The site on YtxJ, a bacillithiol system redox-active protein from Bacteroidota, posed a problem of mixed chemistry. A binder had to cover exposed isoleucine, leucine and tyrosine side chains while accommodating the serines and charged groups beside them, which are costly to strip of water.

Target sequence: MIQWATLTDPVEVHDLTALSFEQPCLIFKHSTSCSISAIAKYRLESDWDFPAAELKPYLLDLLAHRNLSRMIAEHFDVHHESPQVLLIKGGICTYDTSHLDISVDELHECYESKF

Starting design, an 83-residue helical minibinder: GLGDEVMSEAFIDMLEREDPESAELVRQMRVIYRRINVLHYLAENGARSEEEKRRYYEQMVRLAERLRRKYREFRRRYRANNQ

Backbone model:
Amino acid sequence: MIQWATLTDPVEVHDLTALSFEQPCLIFKHSTSCSISAIAKYRLESDWDFPAAELKPYLLDLLAHRNLSRMIAEHFDVHHESPQVLLIKGGICTYDTSHLDISVDELHECYESKF
Amino acid sequence: GLGDEVMSEAFIDMLEREDPESAELVRQMRVIYRRINVLHYLAENGARSEEEKRRYYEQMVRLAERLRRKYREFRRRYRANNQ
């Protein structure tokens, strides 16, 4: 089962950025009232098969932390979408996708092809 | 994103006049999206067990795959007509 680390504070974005030099991190921007976002979360949780040491997943509640979502878009230079996943490696976003395209299968391809 | 454009009544009215096959694809996408919303409501408010909730989400996933395929088909047709 996936073990989400929740993002609630800007210091945690800086901490995950630093961690991304040691292991890839995933940021999932989730809107709790949106059916497409609920599907995305369910698919990530159901299909998740990454060992914890290989990819660390973070969840951001978009309704509760709009300022943090904006910070992430600026910090990693990625246009905001909802729902959205960002793959962070070596301090930068190397892959992002949104809406109906969010899947564990695509994460595996991007995880392996970029490092 | 494209979901907003597809749900626009003005856009659909234009398609019905100028590209009825694309308009039909959009109408089918809207039906699928409405069904997903109903299932989401049932999963969160009507499910009596975690197993029942999971069954609702599995139906939502299957509908989302149909929606994604139909969206891709619409994109191909719409691009062809606007090249």

All structures and binding outcomes described here were predicted by computer, not measured. Each trial altered the template, meaning the best design up to that point, and every change was to the binder.

Trial 1 put tryptophan in place of His40, a helix 3 residue that hydrogen-bonded to target Ser35 and lay against target Ser35 and Ala38. The result was expected to be a stronger binder and became the template. Trp40 gave up the hydrogen bond but covered target Ser33, Cys34, Ser35 and Ala38, so its broader ring probably repaid the loss.

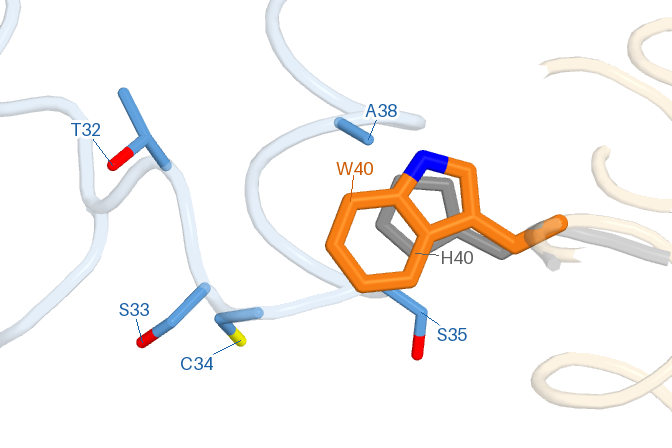
Tryptophan (orange) in place of His40 (gray), with target Thr32, Ser33, Cys34, Ser35 and Ala38 (blue). The close-ups each come from a single predicted structure, whose polar contacts are dashed; a bond that most other predictions lack is treated as absent in the text.

Trial 2 made three changes in helix 4: leucine in place of both Arg54 and Glu58, and tyrosine in place of Arg68. Arg54 had grazed target Tyr42, Glu58 had packed against and hydrogen-bonded to it, and Arg68 had touched target Leu100 and formed a salt bridge with target Asp101. A weaker binder was expected. Leu54 met target Tyr42 and Tyr68 reached target Ile36, His99 and Leu100, but Leu58 made no lasting contact. The two lost polar bonds may have outweighed the new packing.

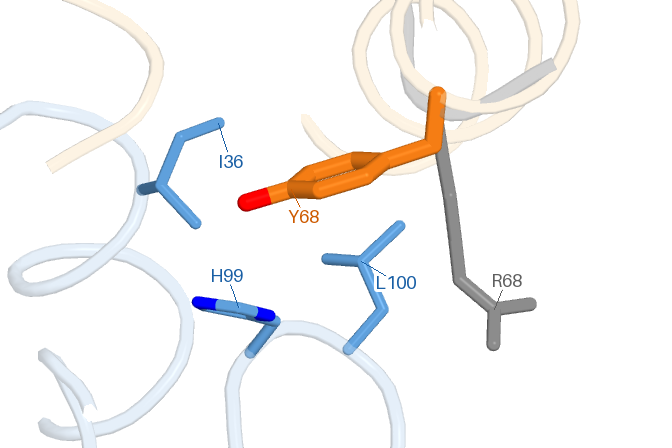
Tyrosine in place of Arg68, with target Ile36, His99 and Leu100 and the old binder overlaid on the new pose.

Trial 3 introduced threonine in place of binder Ile36, glutamate in place of Leu67 and valine in place of Arg72. The isoleucine had rested on target Ile39 and the leucine on target Leu100, while Arg72 had no regular partner. This design was expected to be a far weaker binder. Thr36 only brushed target Ser35, and neither Glu67 nor Val72 held a contact. Making two hydrophobic contact residues polar was the likely cost.

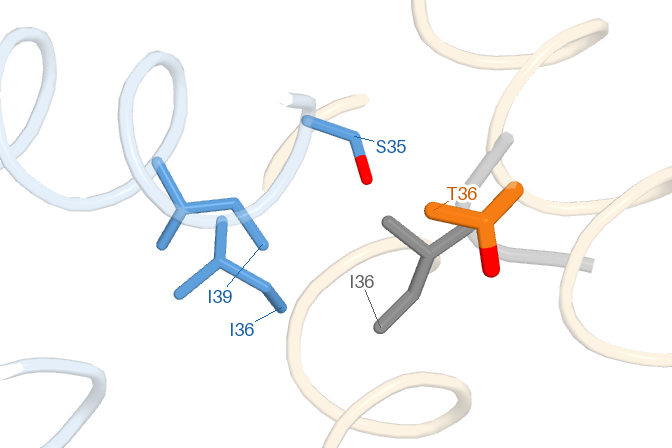
Threonine in place of binder Ile36, with target Ser35, Ile36 and Ile39.

Trial 4 combined tyrosine in place of Asn37, leucine in place of Arg54 and methionine in place of Tyr57. Asn37 had hydrogen-bonded to target Ser35, Arg54 had skimmed target Tyr42, and Tyr57 had covered target Ala38 and Tyr42. The prediction was a much weaker binder. Leu54 and Met57 both met target Tyr42, but Tyr37 lost the hydrogen bond, and binder Trp40 came off target Cys34 and Ala38. Disruption around the serine plausibly contributed.

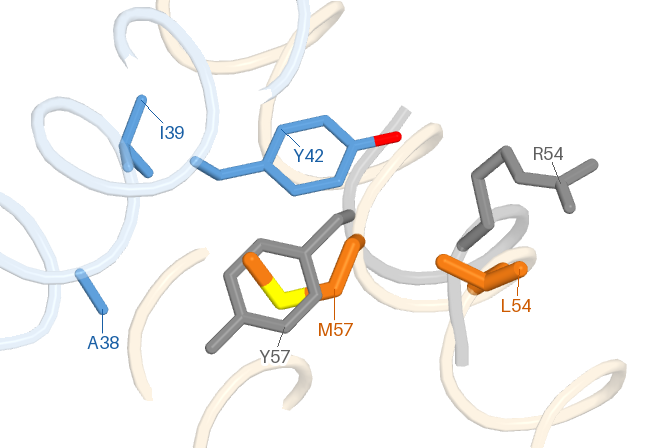
Methionine in place of Tyr57 and leucine in place of Arg54, with target Ala38, Ile39 and Tyr42.

Trial 5 set phenylalanine in place of Ala64, which touched target Ile39 from helix 4. The variant was expected to be a weaker binder. The ring reached target Ile36, Ile39, Arg43 and Leu100, while binder Val61 lost target Arg43. The contacts, richer overall, did not readily explain the decline.

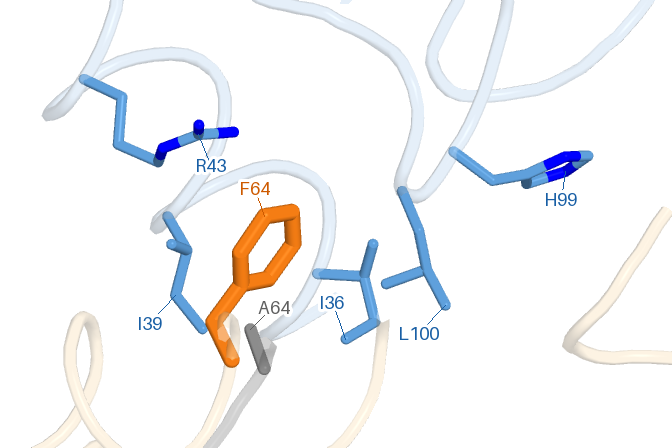
Phenylalanine in place of Ala64, with target Ile36, Ile39, Arg43, His99 and Leu100.

Trial 6 used isoleucine in place of Leu67, a helix 4 neighbor of target Leu100. A weaker binder was predicted. Ile67 kept the same partner, so the cause may have been subtler, such as the poorer fit of a beta-branched side chain in a helix.

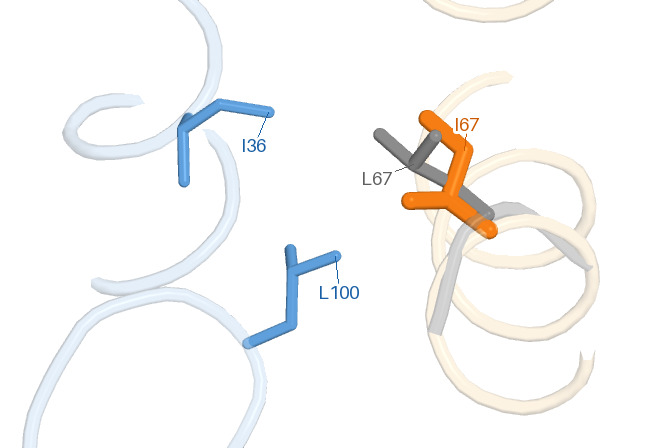
Isoleucine in place of Leu67, with target Ile36 and Leu100.

Trial 7 put methionine in place of Trp40, whose ring spanned target Ser33, Cys34, Ser35 and Ala38. This was expected to give a far weaker binder. Met40 retained only target Ser35 and Ala38. It offered neither tryptophan's reach nor histidine's hydrogen bond, suggesting that hydrophobicity alone was insufficient here.

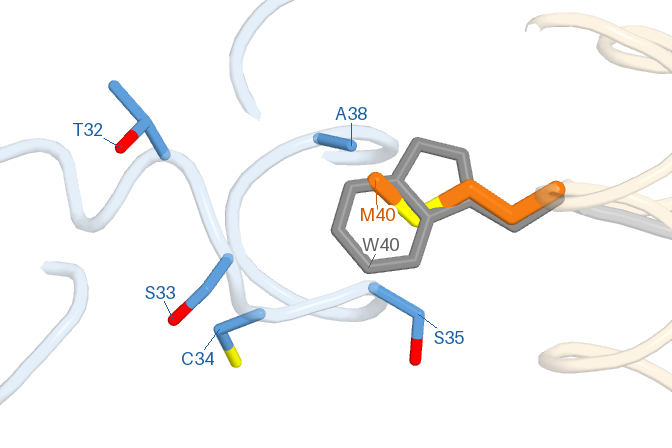
Methionine in place of Trp40, with target Thr32, Ser33, Cys34, Ser35 and Ala38.

Trial 8 brought serine in place of Leu2, histidine in place of Asn37 and leucine in place of Glu58. Leu2, in helix 1, had leaned on target His99 and Leu100, and the other two had hydrogen-bonded to target Ser35 and Tyr42, respectively. The expectation was a much weaker binder. Ser2 held no contact, while His37 and Leu58 scarcely reached the former partners. Losing both hydrogen bonds and a hydrophobic contact probably outweighed a new salt bridge from binder Arg72 to target Asp101.

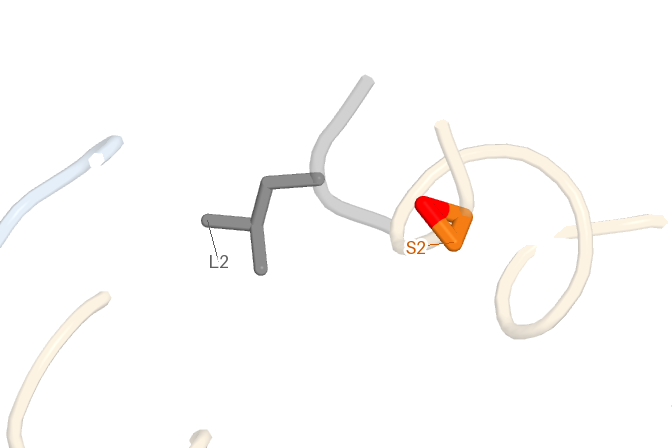
Serine in place of Leu2, with the old binder overlaid on the new pose and no target residue near enough to draw.

Trial 9 tested methionine in place of Leu2, glutamate in place of Trp40 and glutamine in place of Glu58. The old residues had touched, in turn, target His99 and Leu100, the patch around target Ser35, and target Tyr42. A far weaker binder was expected. Met2 kept only target Leu100, Gln58 hardly met target Tyr42, and Glu40 contacted only target Ser35. Its hydrogen bond to that serine apparently could not offset the combined losses.

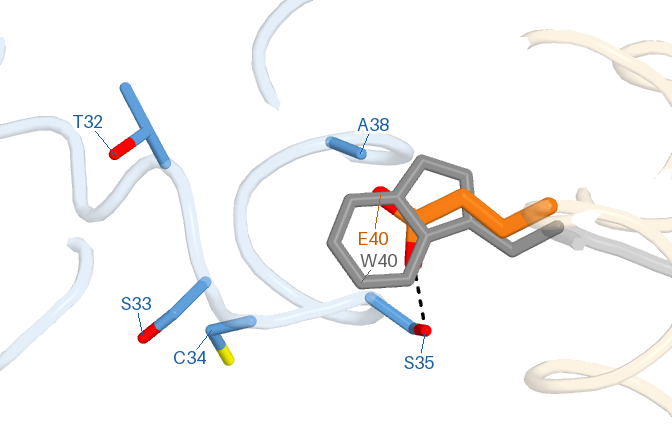
Glutamate in place of Trp40, with target Thr32, Ser33, Cys34, Ser35 and Ala38.

Trial 10 combined phenylalanine in place of Gly3, alanine in place of Glu51 and phenylalanine in place of Ala64. Of the old residues, only Ala64 had a consistent partner, target Ile39. The design was expected to be a stronger binder, and all three changes joined Trp40 in the template. Phe3, in helix 1, covered target Ile36, His99 and Leu100, Phe64 covered target Ile36, Ile39, Arg43 and Leu100, and Ala51 made no lasting contact. Binder Gly1 gained a backbone hydrogen bond to target Glu81, while binder Arg68 lost its salt bridge. Since Phe64 alone had been unfavorable, the two rings may have cooperated on one hydrophobic patch, though no single change could be credited.

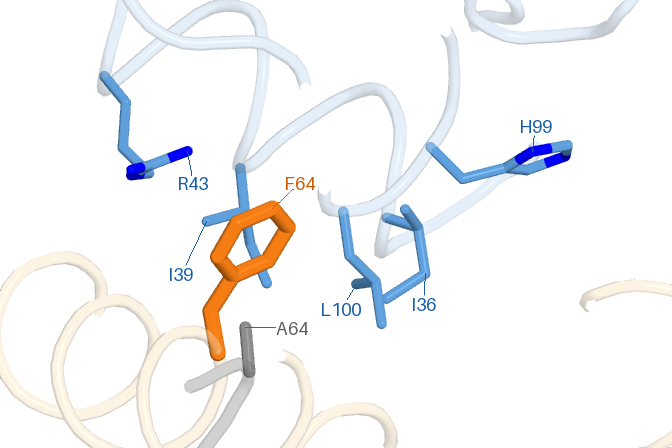
Phenylalanine in place of Ala64, with target Ile36, Ile39, Arg43, His99 and Leu100.

Trial 11 introduced glutamate in place of Leu67, lysine in place of Arg75 and arginine in place of Asn81. Leu67 had touched target Leu100, Arg75 had paired with target Asp101, and Asn81 had no regular partner. The prediction was a far weaker binder. Lys75 preserved the salt bridge and Arg81 stayed unengaged, but Glu67 set a carboxylate against target Leu100, a likely penalty. Binder Gly1 also lost its hydrogen bond.

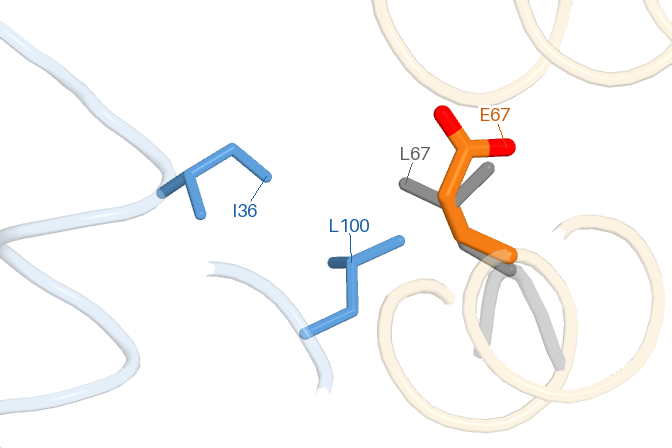
Glutamate in place of Leu67, with target Ile36 and Leu100.

Trial 12 put histidine in place of Phe3, which lay across target Ile36, His99 and Leu100. This variant was expected to be a much weaker binder. His3 kept the latter two but missed target Ile36, and binder Val61 lost target Arg43. The smaller, more polar ring probably suited this hydrophobic surface poorly.

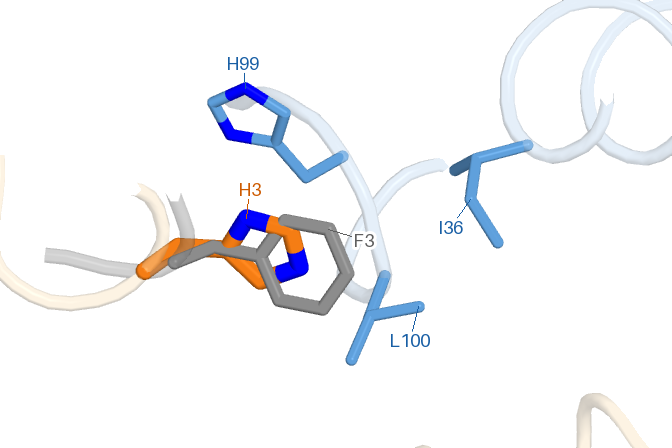
Histidine in place of Phe3, with target Ile36, His99 and Leu100.

Trial 13 used tyrosine in place of both Leu2 and Met7, with glutamate in place of Leu67. In this template neither Leu2 nor Met7 consistently reached the target, while Leu67 met target Leu100. A far weaker binder was predicted. Tyr2 found target His99, Tyr7 found no partner, and Glu67 merely grazed target Leu100. Poorer coverage of that leucine, with loss of binder Gly1's hydrogen bond, may have been responsible.

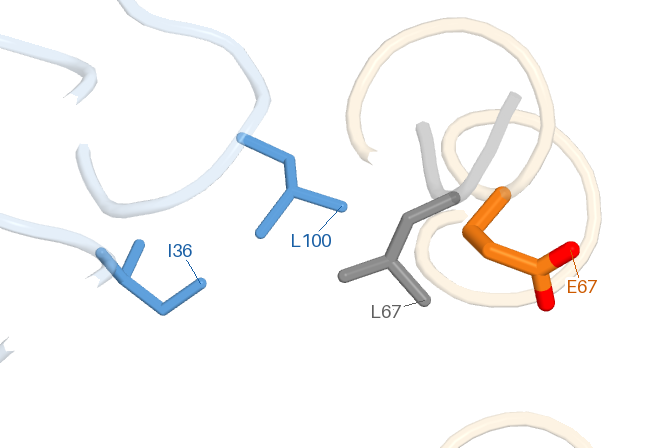
Glutamate in place of Leu67, with target Ile36 and Leu100.

Trial 14 joined tyrosine in place of Leu2, aspartate in place of Glu58 and glutamate in place of Leu67. Leu2 had been unengaged, Glu58 had contacted target Tyr42, and Leu67 had met target Leu100. Together these were expected to make a much weaker binder. Tyr2 touched target His99, the shorter Asp58 kept the hydrogen bond to target Tyr42 without the packing, and Glu67 nearly left target Leu100. Thinner packing at both spots was a plausible cause.

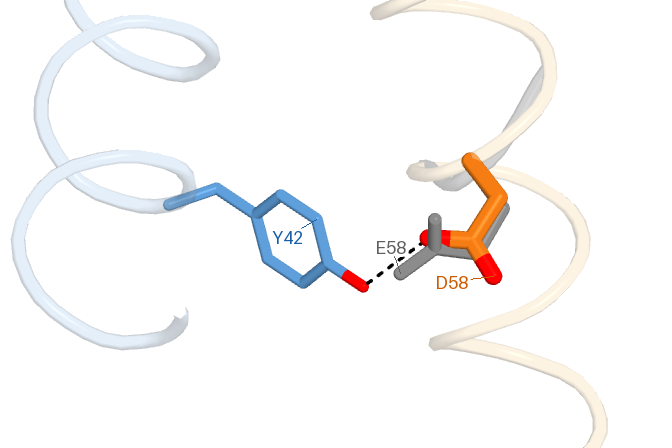
Aspartate in place of Glu58, with target Tyr42.

Trial 15 isolated glutamate in place of Leu67, the partner of target Leu100. It was expected to be a weaker binder. Glu67 still met that leucine, but binder Phe3 lost target Ile36 and binder Gly1 lost its hydrogen bond. Charge seemed unwelcome here, although the larger declines in combination suggested that the accompanying changes had also mattered.

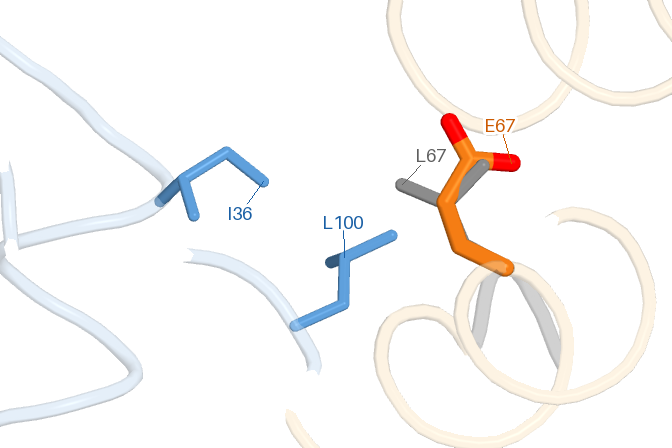
Glutamate in place of Leu67, with target Ile36 and Leu100.

Trial 16 isolated tyrosine in place of Leu2, which had no lasting target contact. The expected result was a weaker binder. Tyr2 brushed target Glu81, and binder Gly1's hydrogen bond to that glutamate disappeared, perhaps because the bulky ring disturbed the binder's amino terminus.

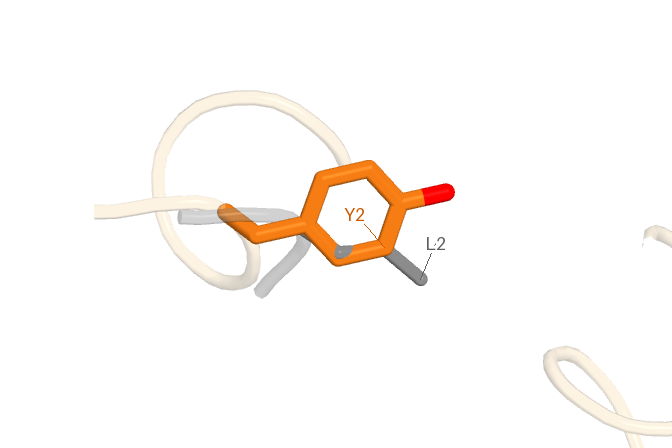
Tyrosine in place of Leu2, with no target residue near enough to draw.

The best design came from trial 10, carried Phe3, Trp40, Ala51 and Phe64, and was expected to be a far stronger binder than the start, with a confidently predicted interface.

Final sequence: GLFDEVMSEAFIDMLEREDPESAELVRQMRVIYRRINVLWYLAENGARSEAEKRRYYEQMVRLFERLRRKYREFRRRYRANNQ

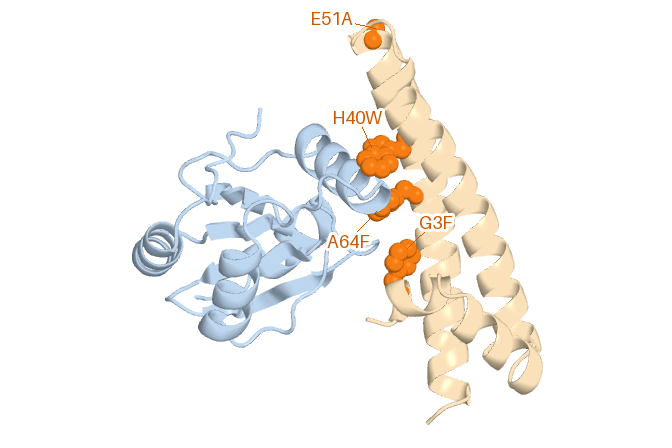
The final complex, with the target pale blue, the binder pale orange and side chains that differ from the start as orange spheres.

The predictions favored hydrophobic cover over target Ile36, Ile39 and Leu100, supplied by binder Phe3 and Phe64 together, with leucine at 67 and support from binder Tyr33, Ile36, Met60 and Tyr71. They also favored a broad aromatic ring at binder position 40, over target Ser33 to Ser35 and Ala38. Around these, the best design kept binder Asn37 bonded to target Ser35, binder Tyr57, Glu58 and Val61 against target Tyr42, and binder Arg72 and Arg75 paired with target Asp101, though none of these positions was tested alone. In the binder, the predictions disfavored charge or beta-branching at 67, smaller side chains at 3 or 40, tyrosine at 2, phenylalanine at 64 by itself, and combinations that sacrificed the hydrogen bonds from 37 or 58.